Designing a minibinder against a Legionellales Notch-like protein

Our target was the neurogenic locus notch like protein from Legionellales.

Target sequence: MIKKILLAVTTYLFAFSAFAASSSCPKAMPTDTLLFCNSFKVAARCYCTSSGLPAGLCQNVDEIYLRMIIIYKTLENACHSQKYTGEQDCLDNWRCYLYGGIDSQNRICSSNYTSCPKE

Starting binder sequence: SKELASRIFLSKIKYLLGKAEYYKEKKDDKKLTETAKEFLDTFAENVKSLTNKAPLEALEVFRKIQAFAFQRGLDTKWMIKKMDEGMAKVP

The predicted pose of the binder on its target:
């Protein structure tokens, strides 16, 4: 009885640890690709729920952005504190999603000069 | 008052929309770019109030203004920074 419980706990903790490390959420496609907007929405929602928030608070990506800025005060601080992507990729992804234009690597966002389409 | 400031902002936006439509039809690129600058300046004057009152709606209005201004070749990085600063102060 005790051995089975300890094995289950160990397996649960191992699986929980592996997901907490950063492998549980997909990465957004590059900002200049056709799949960027949809892939970023999926990634942002996944990061939101992985941080422990209820799924209902993670559906609207603009609300995720607002909450993130309220907590971290700048997008730079938010991107510095997360561990899902490189800091510059995080900044480029959010700027392209929110506003479109040209990212820090001179790539034209796939949404061109506008925000990504809202769902 | 906040109500008066909101009505002035809305009236200015309506004026600028009409101005933009007029110069777009006339294909007057210089005046259209000047109009885009006026949109940015008008939003910048009101960004703090708008983000405090209705942050998500302010974001959507700014997105439209920024897209127009960027399309005209204007630099909008200064205004994007002001938007982040306004959002950071939302209670």
């Amino acid at each position: 009885m005790i051995k089975k419980i300890l094995l289950a706990v160990t397996t649960y903790l191992f699986a929980f640890s592996a997901f907490a490390a950063s492998s549980s959420c997909p990465k957004a496609m590059p900002t200049d690709t056709l799949l960027f907007c949809n892939s970023f929405k999926v990634a942002a929602r996944c990061y939101c729920t992985s941080s422990g928030l209820p799924a209902g608070l993670c559906q609207n990506v603009d609300e995720i952005y607002l909450r993130m800025i309220i907590i971290y005060k700048t997008l730079e601080n938010a991107c510095h504190s997360q561990k899902y992507t490189g800091e510059q990729d995080c900044l480029d992804n959010w700027r392209c999603y929110l506003y479109g234009g040209i990212d820090s690597q001179n790539r034209i966002c796939s949404s061109n000069y506008t925000s990504c389409p809202k769902e | 008052s906040k109500e008066l400031a909101s009505r002035i902002f809305l009236s200015k936006i309506k004026y600028l929309l009409g101005k933009a439509e007029y110069y777009k039809e006339k294909k007057d690129d210089k005046k259209l770019t000047e109009t885009a600058k006026e949109f940015l300046d008008t939003f910048a004057e009101n960004v703090k109030s708008l983000t405090n009152k209705a942050p998500l709606e302010a974001l959507e209005v700014f997105r439209k203004i920024q897209a127009f201004a960027f399309q005209r070749g204007l630099d909008t990085k200064w205004m994007i920074k002001k938007m982040d600063e306004g959002m950071a102060k939302v209670p």

All the structures and outcomes here were computed, and none was tested by experiment.

We began with R63I, D84E and M87Y, and the variant was predicted to bind worse than its parent, the best design so far. The binder's Arg63, on helix 3, had formed a salt bridge with target Asp62. On helix 4, Asp84 had made polar bonds to target Tyr65 and Arg95, while Met87 lay against target Leu66 and Ile69. The variant could not be placed reliably on the target, and no single replacement could be blamed.

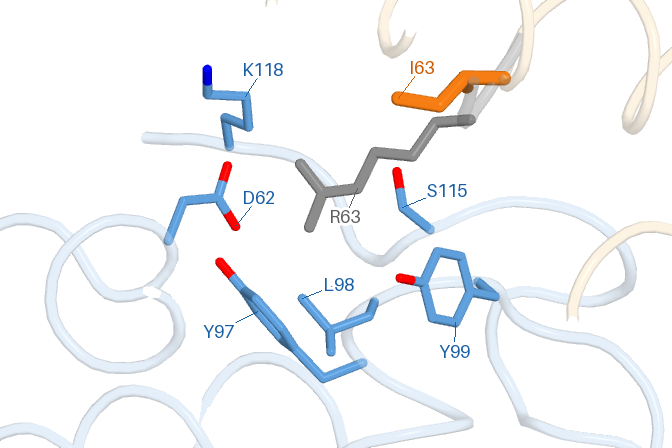
R63I is overlaid on the parent's pose near target Asp62, Leu98 and Tyr99, with the old side chain gray, the new one orange and target residues blue. Each close-up shows one of several predicted models, with close polar atoms joined by dashes; a bond that most other predictions lack is treated as absent in the text.

Next came Q66V with D84Y, which weakened predicted binding. The binder's Gln66 had only grazed target Tyr99 and Tyr113, whereas its Asp84 had paired with target Arg95. Tyrosine lacks the charge for that salt bridge, a plausible cost, though no dependable complex emerged to confirm it.

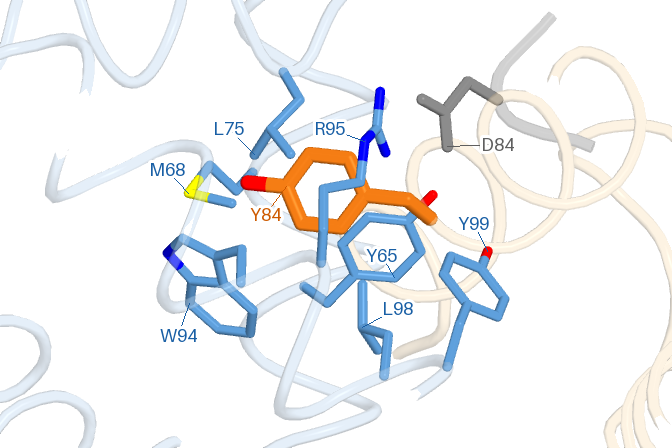
D84Y is overlaid on the parent's pose near target Tyr65, Arg95 and Tyr99.

With F62D alone, the binder was predicted to bind worse. Its Phe62 had rested against target Tyr99, and with aspartate there its placement became uncertain. A short, charged side chain is costly to bury and probably made a poor substitute for one aromatic ring covering another.

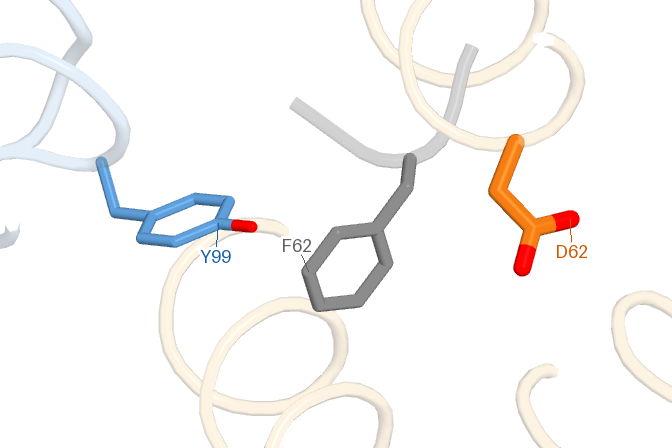
F62D is overlaid on the parent's pose beside target Tyr99.

The step combining L56Y, R63M and D84M was predicted to bind more weakly. The binder's Leu56 had nestled against target Asp62, Glu63 and Leu66, and its Arg63 and Asp84 had both made salt bridges. The variant found no convincing position. Neutral methionines could sustain neither bridge, although the bulkier tyrosine may also have contributed.

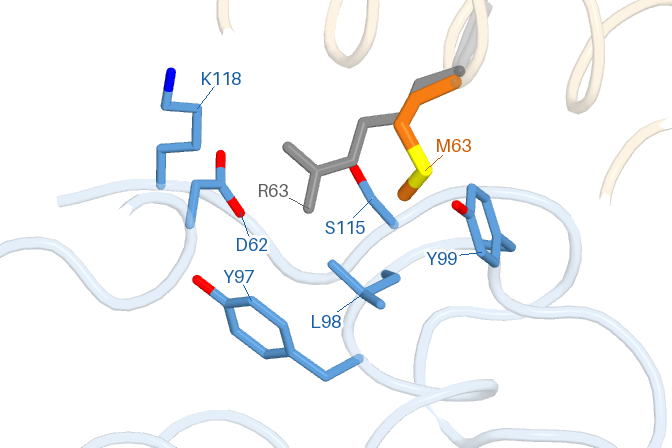
R63M is overlaid on the parent's pose near target Asp62, Leu98 and Ser115.

R63W, A88L and V90Y together also made predicted binding worse. In the parent, Ala88 had touched target Lys73, and Val90, in the tail after helix 4, had met target Leu66 and Ile70. Every replacement added bulk, and tryptophan removed the charge facing target Asp62. Without a trustworthy complex, we could not separate crowding from lost charge.

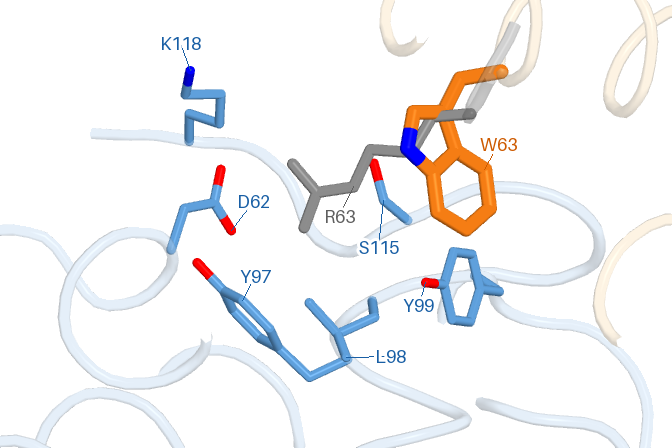
R63W is overlaid on the parent's pose near target Asp62, Tyr99 and Lys118.

Then came L59K, Q66F and D84E, a combination expected to bind more weakly. The binder's Leu59, on helix 3, had contacted target Asp62 and Tyr99. You might imagine lysine pairing with that aspartate, but no reliable arrangement appeared. A nearby opposite charge does not guarantee a salt bridge, and the ring at 66 or the longer acid at 84 could equally have interfered.

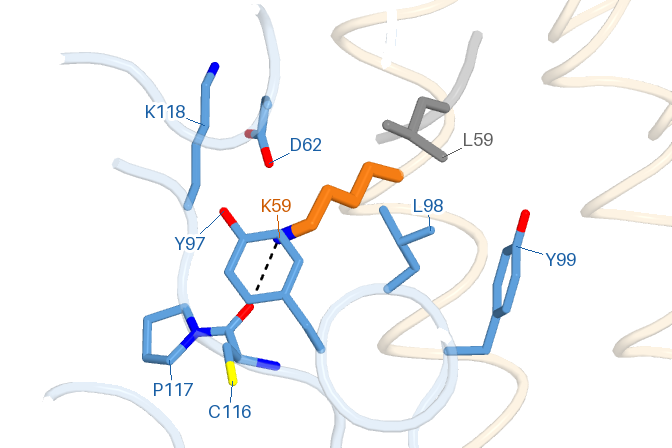
L59K is shown with target Asp62, Leu98, Tyr99 and Lys118.

R63L, made by itself, was predicted to bind worse. Besides its salt bridge to target Asp62, the binder's Arg63 had donated a hydrogen bond to the backbone of target Leu98 and lain along Leu98, Tyr99 and Ser115. Leucine could offer only nonpolar contact, and the binding mode became uncertain. This isolated replacement suggested that the site needed a charged tip.

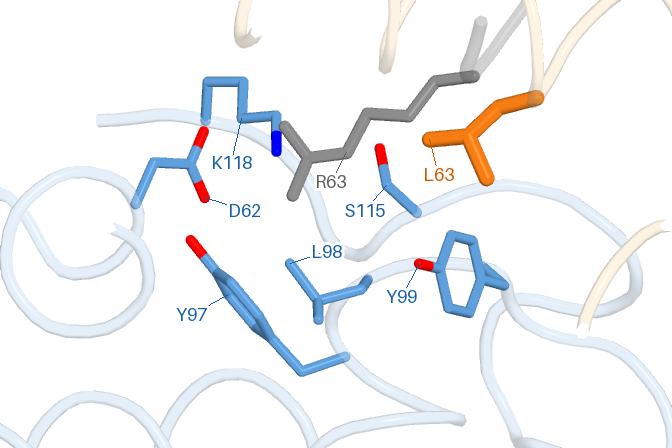
R63L is shown with target Asp62, Leu98, Tyr99 and Ser115.

Still working from the starting design, we came to E60D with F70W, which was predicted to bind far more tightly and became the parent. Both positions lay on helix 3. The binder's Glu60 had sat near the like charge of target Asp62, whereas the shorter Asp60 formed a salt bridge with target Lys118. The binder's Phe70 had touched target Gly101, Ile102 and Tyr113, and Trp70 kept only Tyr113. The new charge pair was an appealing explanation, but neither replacement was tried alone.

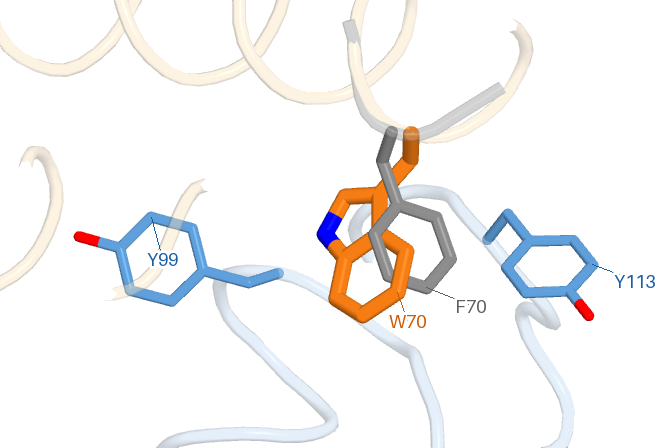
F70W is shown with target Tyr99 and Tyr113, the old binder overlaid on the new pose.

On this parent, E57N, L59E and I80D made predicted binding much worse. The binder's Glu57 had lacked a consistent partner, but Leu59 had leaned on target Asp62, and Ile80, on helix 4, on target Tyr99. The variant had no dependable placement. Setting one acid beside an aspartate and another against an aromatic ring probably traded useful packing for repulsion and buried charge.

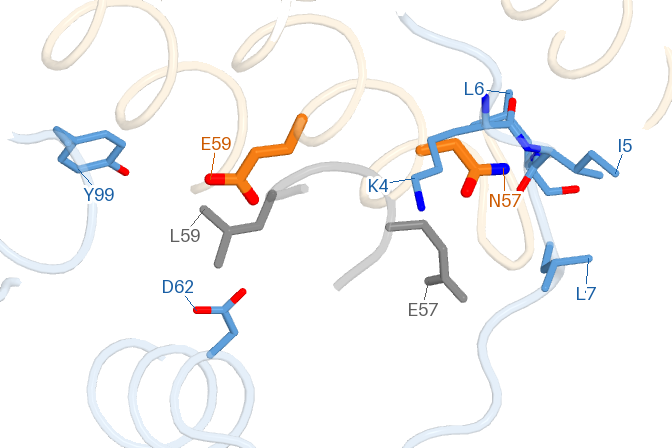
L59E and E57N are overlaid on the parent's pose with target Lys4 through Leu7, Asp62 and Tyr99.

The single replacement F62W was predicted to bind far more weakly. The binder's Phe62 had still been lying against target Tyr99, and with tryptophan no credible complex formed. Taken with the earlier aspartate, this suggested that the site depended on phenylalanine's size and shape as well as its nonpolar character.

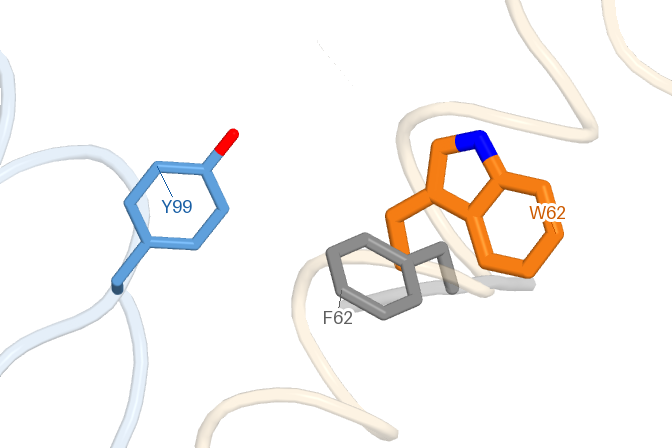
F62W is shown beside target Tyr99.

The next step, R63K, W70F and Q71K, was predicted to bind better, and all three replacements were carried forward. The binder's Lys63 preserved the salt bridge to target Asp62 and touched Leu98, Tyr99 and Ser115, though it lacked arginine's hydrogen bond to the Leu98 backbone. The restored Phe70 met target Gly101 as well as Tyr113, and Lys71 brushed target Tyr113 where glutamine had made no lasting contact. We could not apportion the credit, but neither the tryptophan nor that hydrogen bond seemed essential.

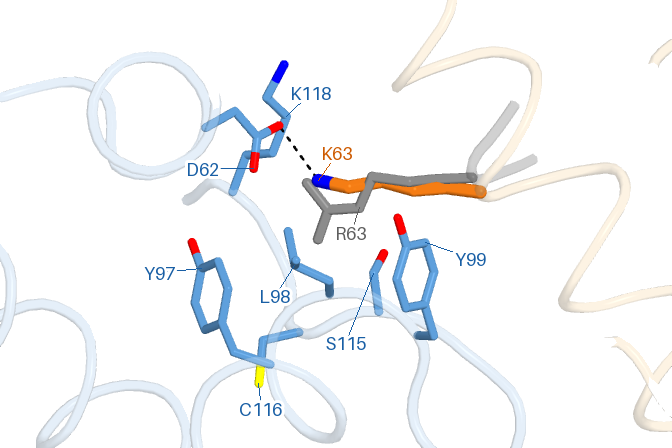
R63K is shown with target Asp62, Leu98, Tyr99 and Ser115.

With L59I, predicted binding became far weaker. The binder's Leu59 had contacted target Asp62 and Tyr99, but Ile59 met Tyr65 and Leu98 as the whole binder shifted. Some contacts appeared, including a hydrogen bond from Lys63 to the backbone of target Cys116. Meanwhile, Ala67 left target Thr114, Phe70 left target Gly101, and Asp84 lost its hydrogen bond to target Tyr65. Isoleucine branches closer to the backbone than leucine, which may have been enough to unseat the helix.

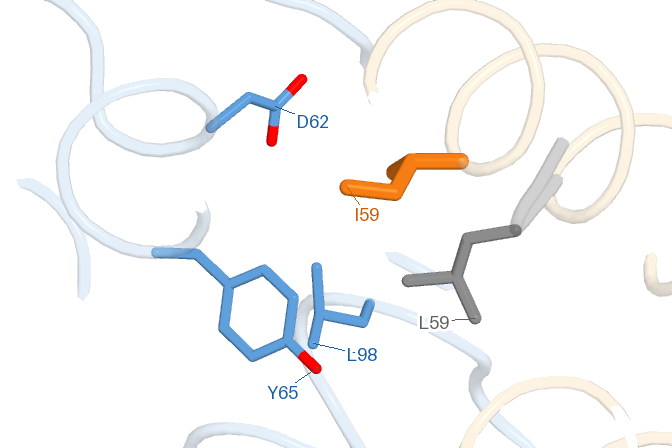
L59I is shown with target Asp62, Tyr65 and Leu98, the old binder overlaid on the new pose.

Q66H, on helix 3, was predicted to bind more tightly and gave us a new parent. The binder's Gln66 had by now settled against target Tyr99, and His66 kept that partner. Elsewhere, Leu59 lost its contact with target Tyr99, and Ala67 eased away from target Thr114. Perhaps a flat histidine ring suited the tyrosine better than a flexible amide, but the contacts alone did not explain the gain.

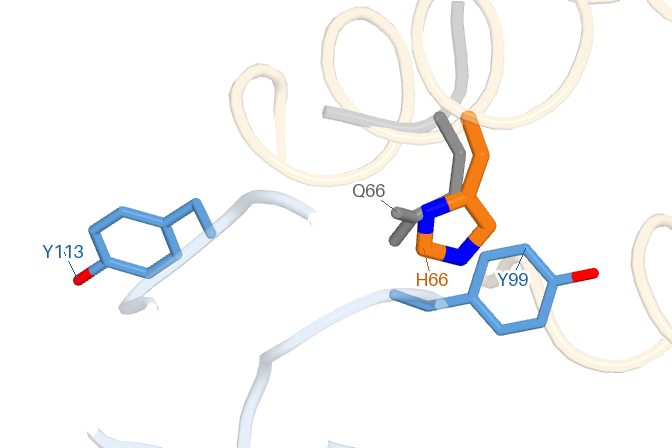
Q66H is shown with target Tyr99 and Tyr113.

A88V followed and was predicted to bind much worse. The binder's Ala88 had both touched target Lys73 and made a backbone hydrogen bond with it. Valine stayed in contact but lost the bond. Its extra bulk may have held this end of helix 4 too far from the lysine.

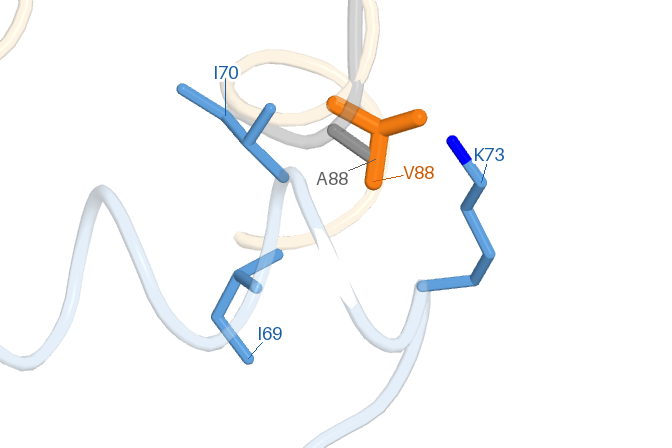
A88V is shown with target Ile69, Ile70 and Lys73.

Combining L56V, A67L and A88E gave far weaker predicted binding. Valine shortened the binder side chain that had spanned target Asp62, Glu63 and Leu66. The other replacements enlarged Ala67, which had skimmed target Tyr113 and Thr114, and Ala88, beside target Lys73. Although glutamate could in principle pair with that lysine, no reliable complex emerged, and the cause remained open.

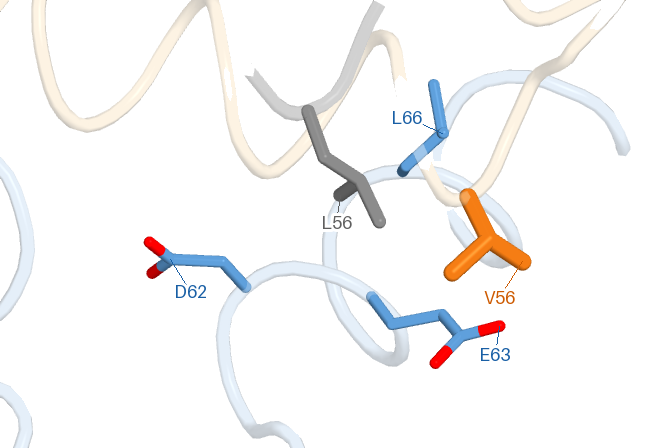
L56V is overlaid on the parent's pose near target Asp62, Glu63 and Leu66.

The pair L59M and A67L was also expected to bind far worse. The parent's Leu59 had lain against target Asp62, with Ala67 just reaching target Tyr113 and Thr114, and the variant could not be positioned with any certainty. Methionine may have fitted poorly, or leucine may have lacked room at 67.

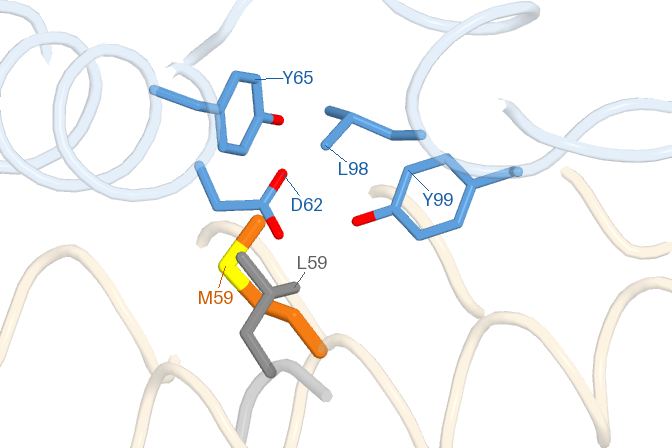
L59M is shown with target Asp62, Tyr65, Leu98 and Tyr99.

M83Q, on helix 4, was predicted to bind much more weakly. The binder's Met83 had made only glancing contact with target Tyr99, and Gln83 did the same, so the contacts did not account for the loss. One possibility was that the nonpolar methionine helped support the binder's own helices.

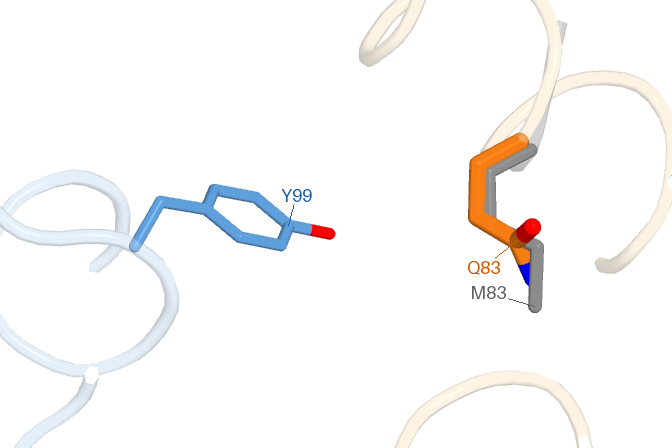
M83Q is shown beside target Tyr99.

With H66I, I80Y and A88L, the binder was predicted to bind far worse. Ile66 and Tyr80 both stayed on target Tyr99, Tyr80 also reached target Arg95, and Leu88 added target Ile69 while losing the backbone hydrogen bond with Lys73. The binder's Asp84 picked up target Thr74 and Leu75, but it and Met87 no longer lay against target Tyr65, and Phe62 left target Tyr99. The new contacts apparently displaced more valuable ones.

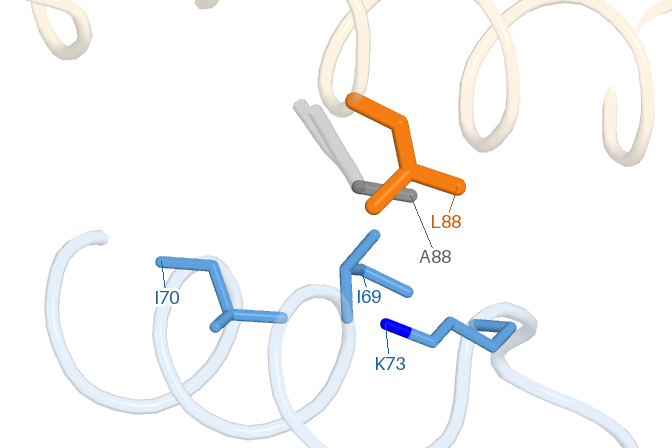
A88L is shown with target Ile69, Ile70 and Lys73.

P55W with A88R made predicted binding much weaker. The binder's Pro55, on helix 3, had scarcely reached target Leu66, while Trp55 covered both Tyr65 and Leu66. Arg88 met target Thr74 in place of alanine's partner, Lys73. Asp84 lost its hydrogen bond and packing with target Tyr65 and approached the like charge of target Glu76, and Met87 left target Leu66. Either large side chain could have pushed helix 4 out of position.

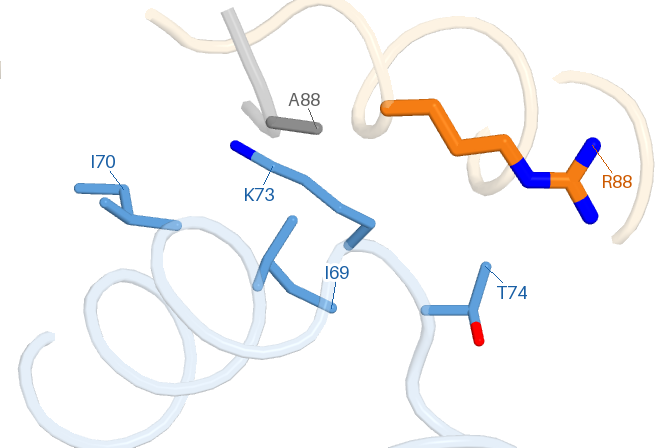
A88R is shown with target Ile69, Ile70, Lys73 and Thr74.

The best design overall was therefore the parent produced by Q66H, which was predicted to bind far better than the start, with a confidently modelled interface. It carried E60D, R63K, Q66H and Q71K, and position 70 had returned to phenylalanine.

Final binder sequence: SKELASRIFLSKIKYLLGKAEYYKEKKDDKKLTETAKEFLDTFAENVKSLTNKAPLEALDVFKKIHAFAFKRGLDTKWMIKKMDEGMAKVP

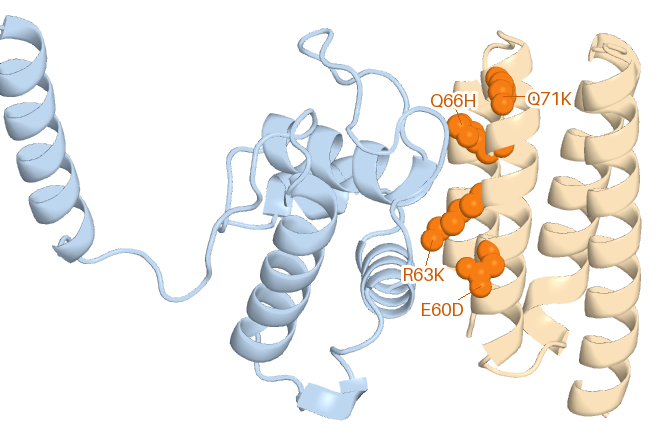
The whole final complex is shown with the target pale blue, the binder pale orange and the side chains that differ from the start as orange spheres.

So what did this target want from a binder? On helix 3, the predictions favored complementary charges: a long, positive side chain at 63 for target Asp62, and a short acid at 60 for target Lys118, even though that acid remained near Asp62. Around target Tyr99, they favored phenylalanine at 62, histidine at 66 and a nonpolar isoleucine at 80. An aromatic ring at 70 met target Tyr113, and leucines at 56 and 59 covered the region around target Asp62.

Along helix 4 and the tail, the predictions favored keeping methionine at 83, aspartate at 84 for the hydrogen bond to target Tyr65, and a small alanine at 88 beside target Lys73. The binder's Met87 and Val90 supplied nonpolar contact with target Leu66 and Ile70, respectively. The evidence was clearest at binder positions 59, 62, 63, 66, 83 and 88, where replacements were made alone.

The predictions argued against removing the charge at 63, putting acids against target Tyr99, or enlarging Ala88. They also urged care with replacements that look conservative, since L59I, F62W and A88V each carried a large cost in predicted binding.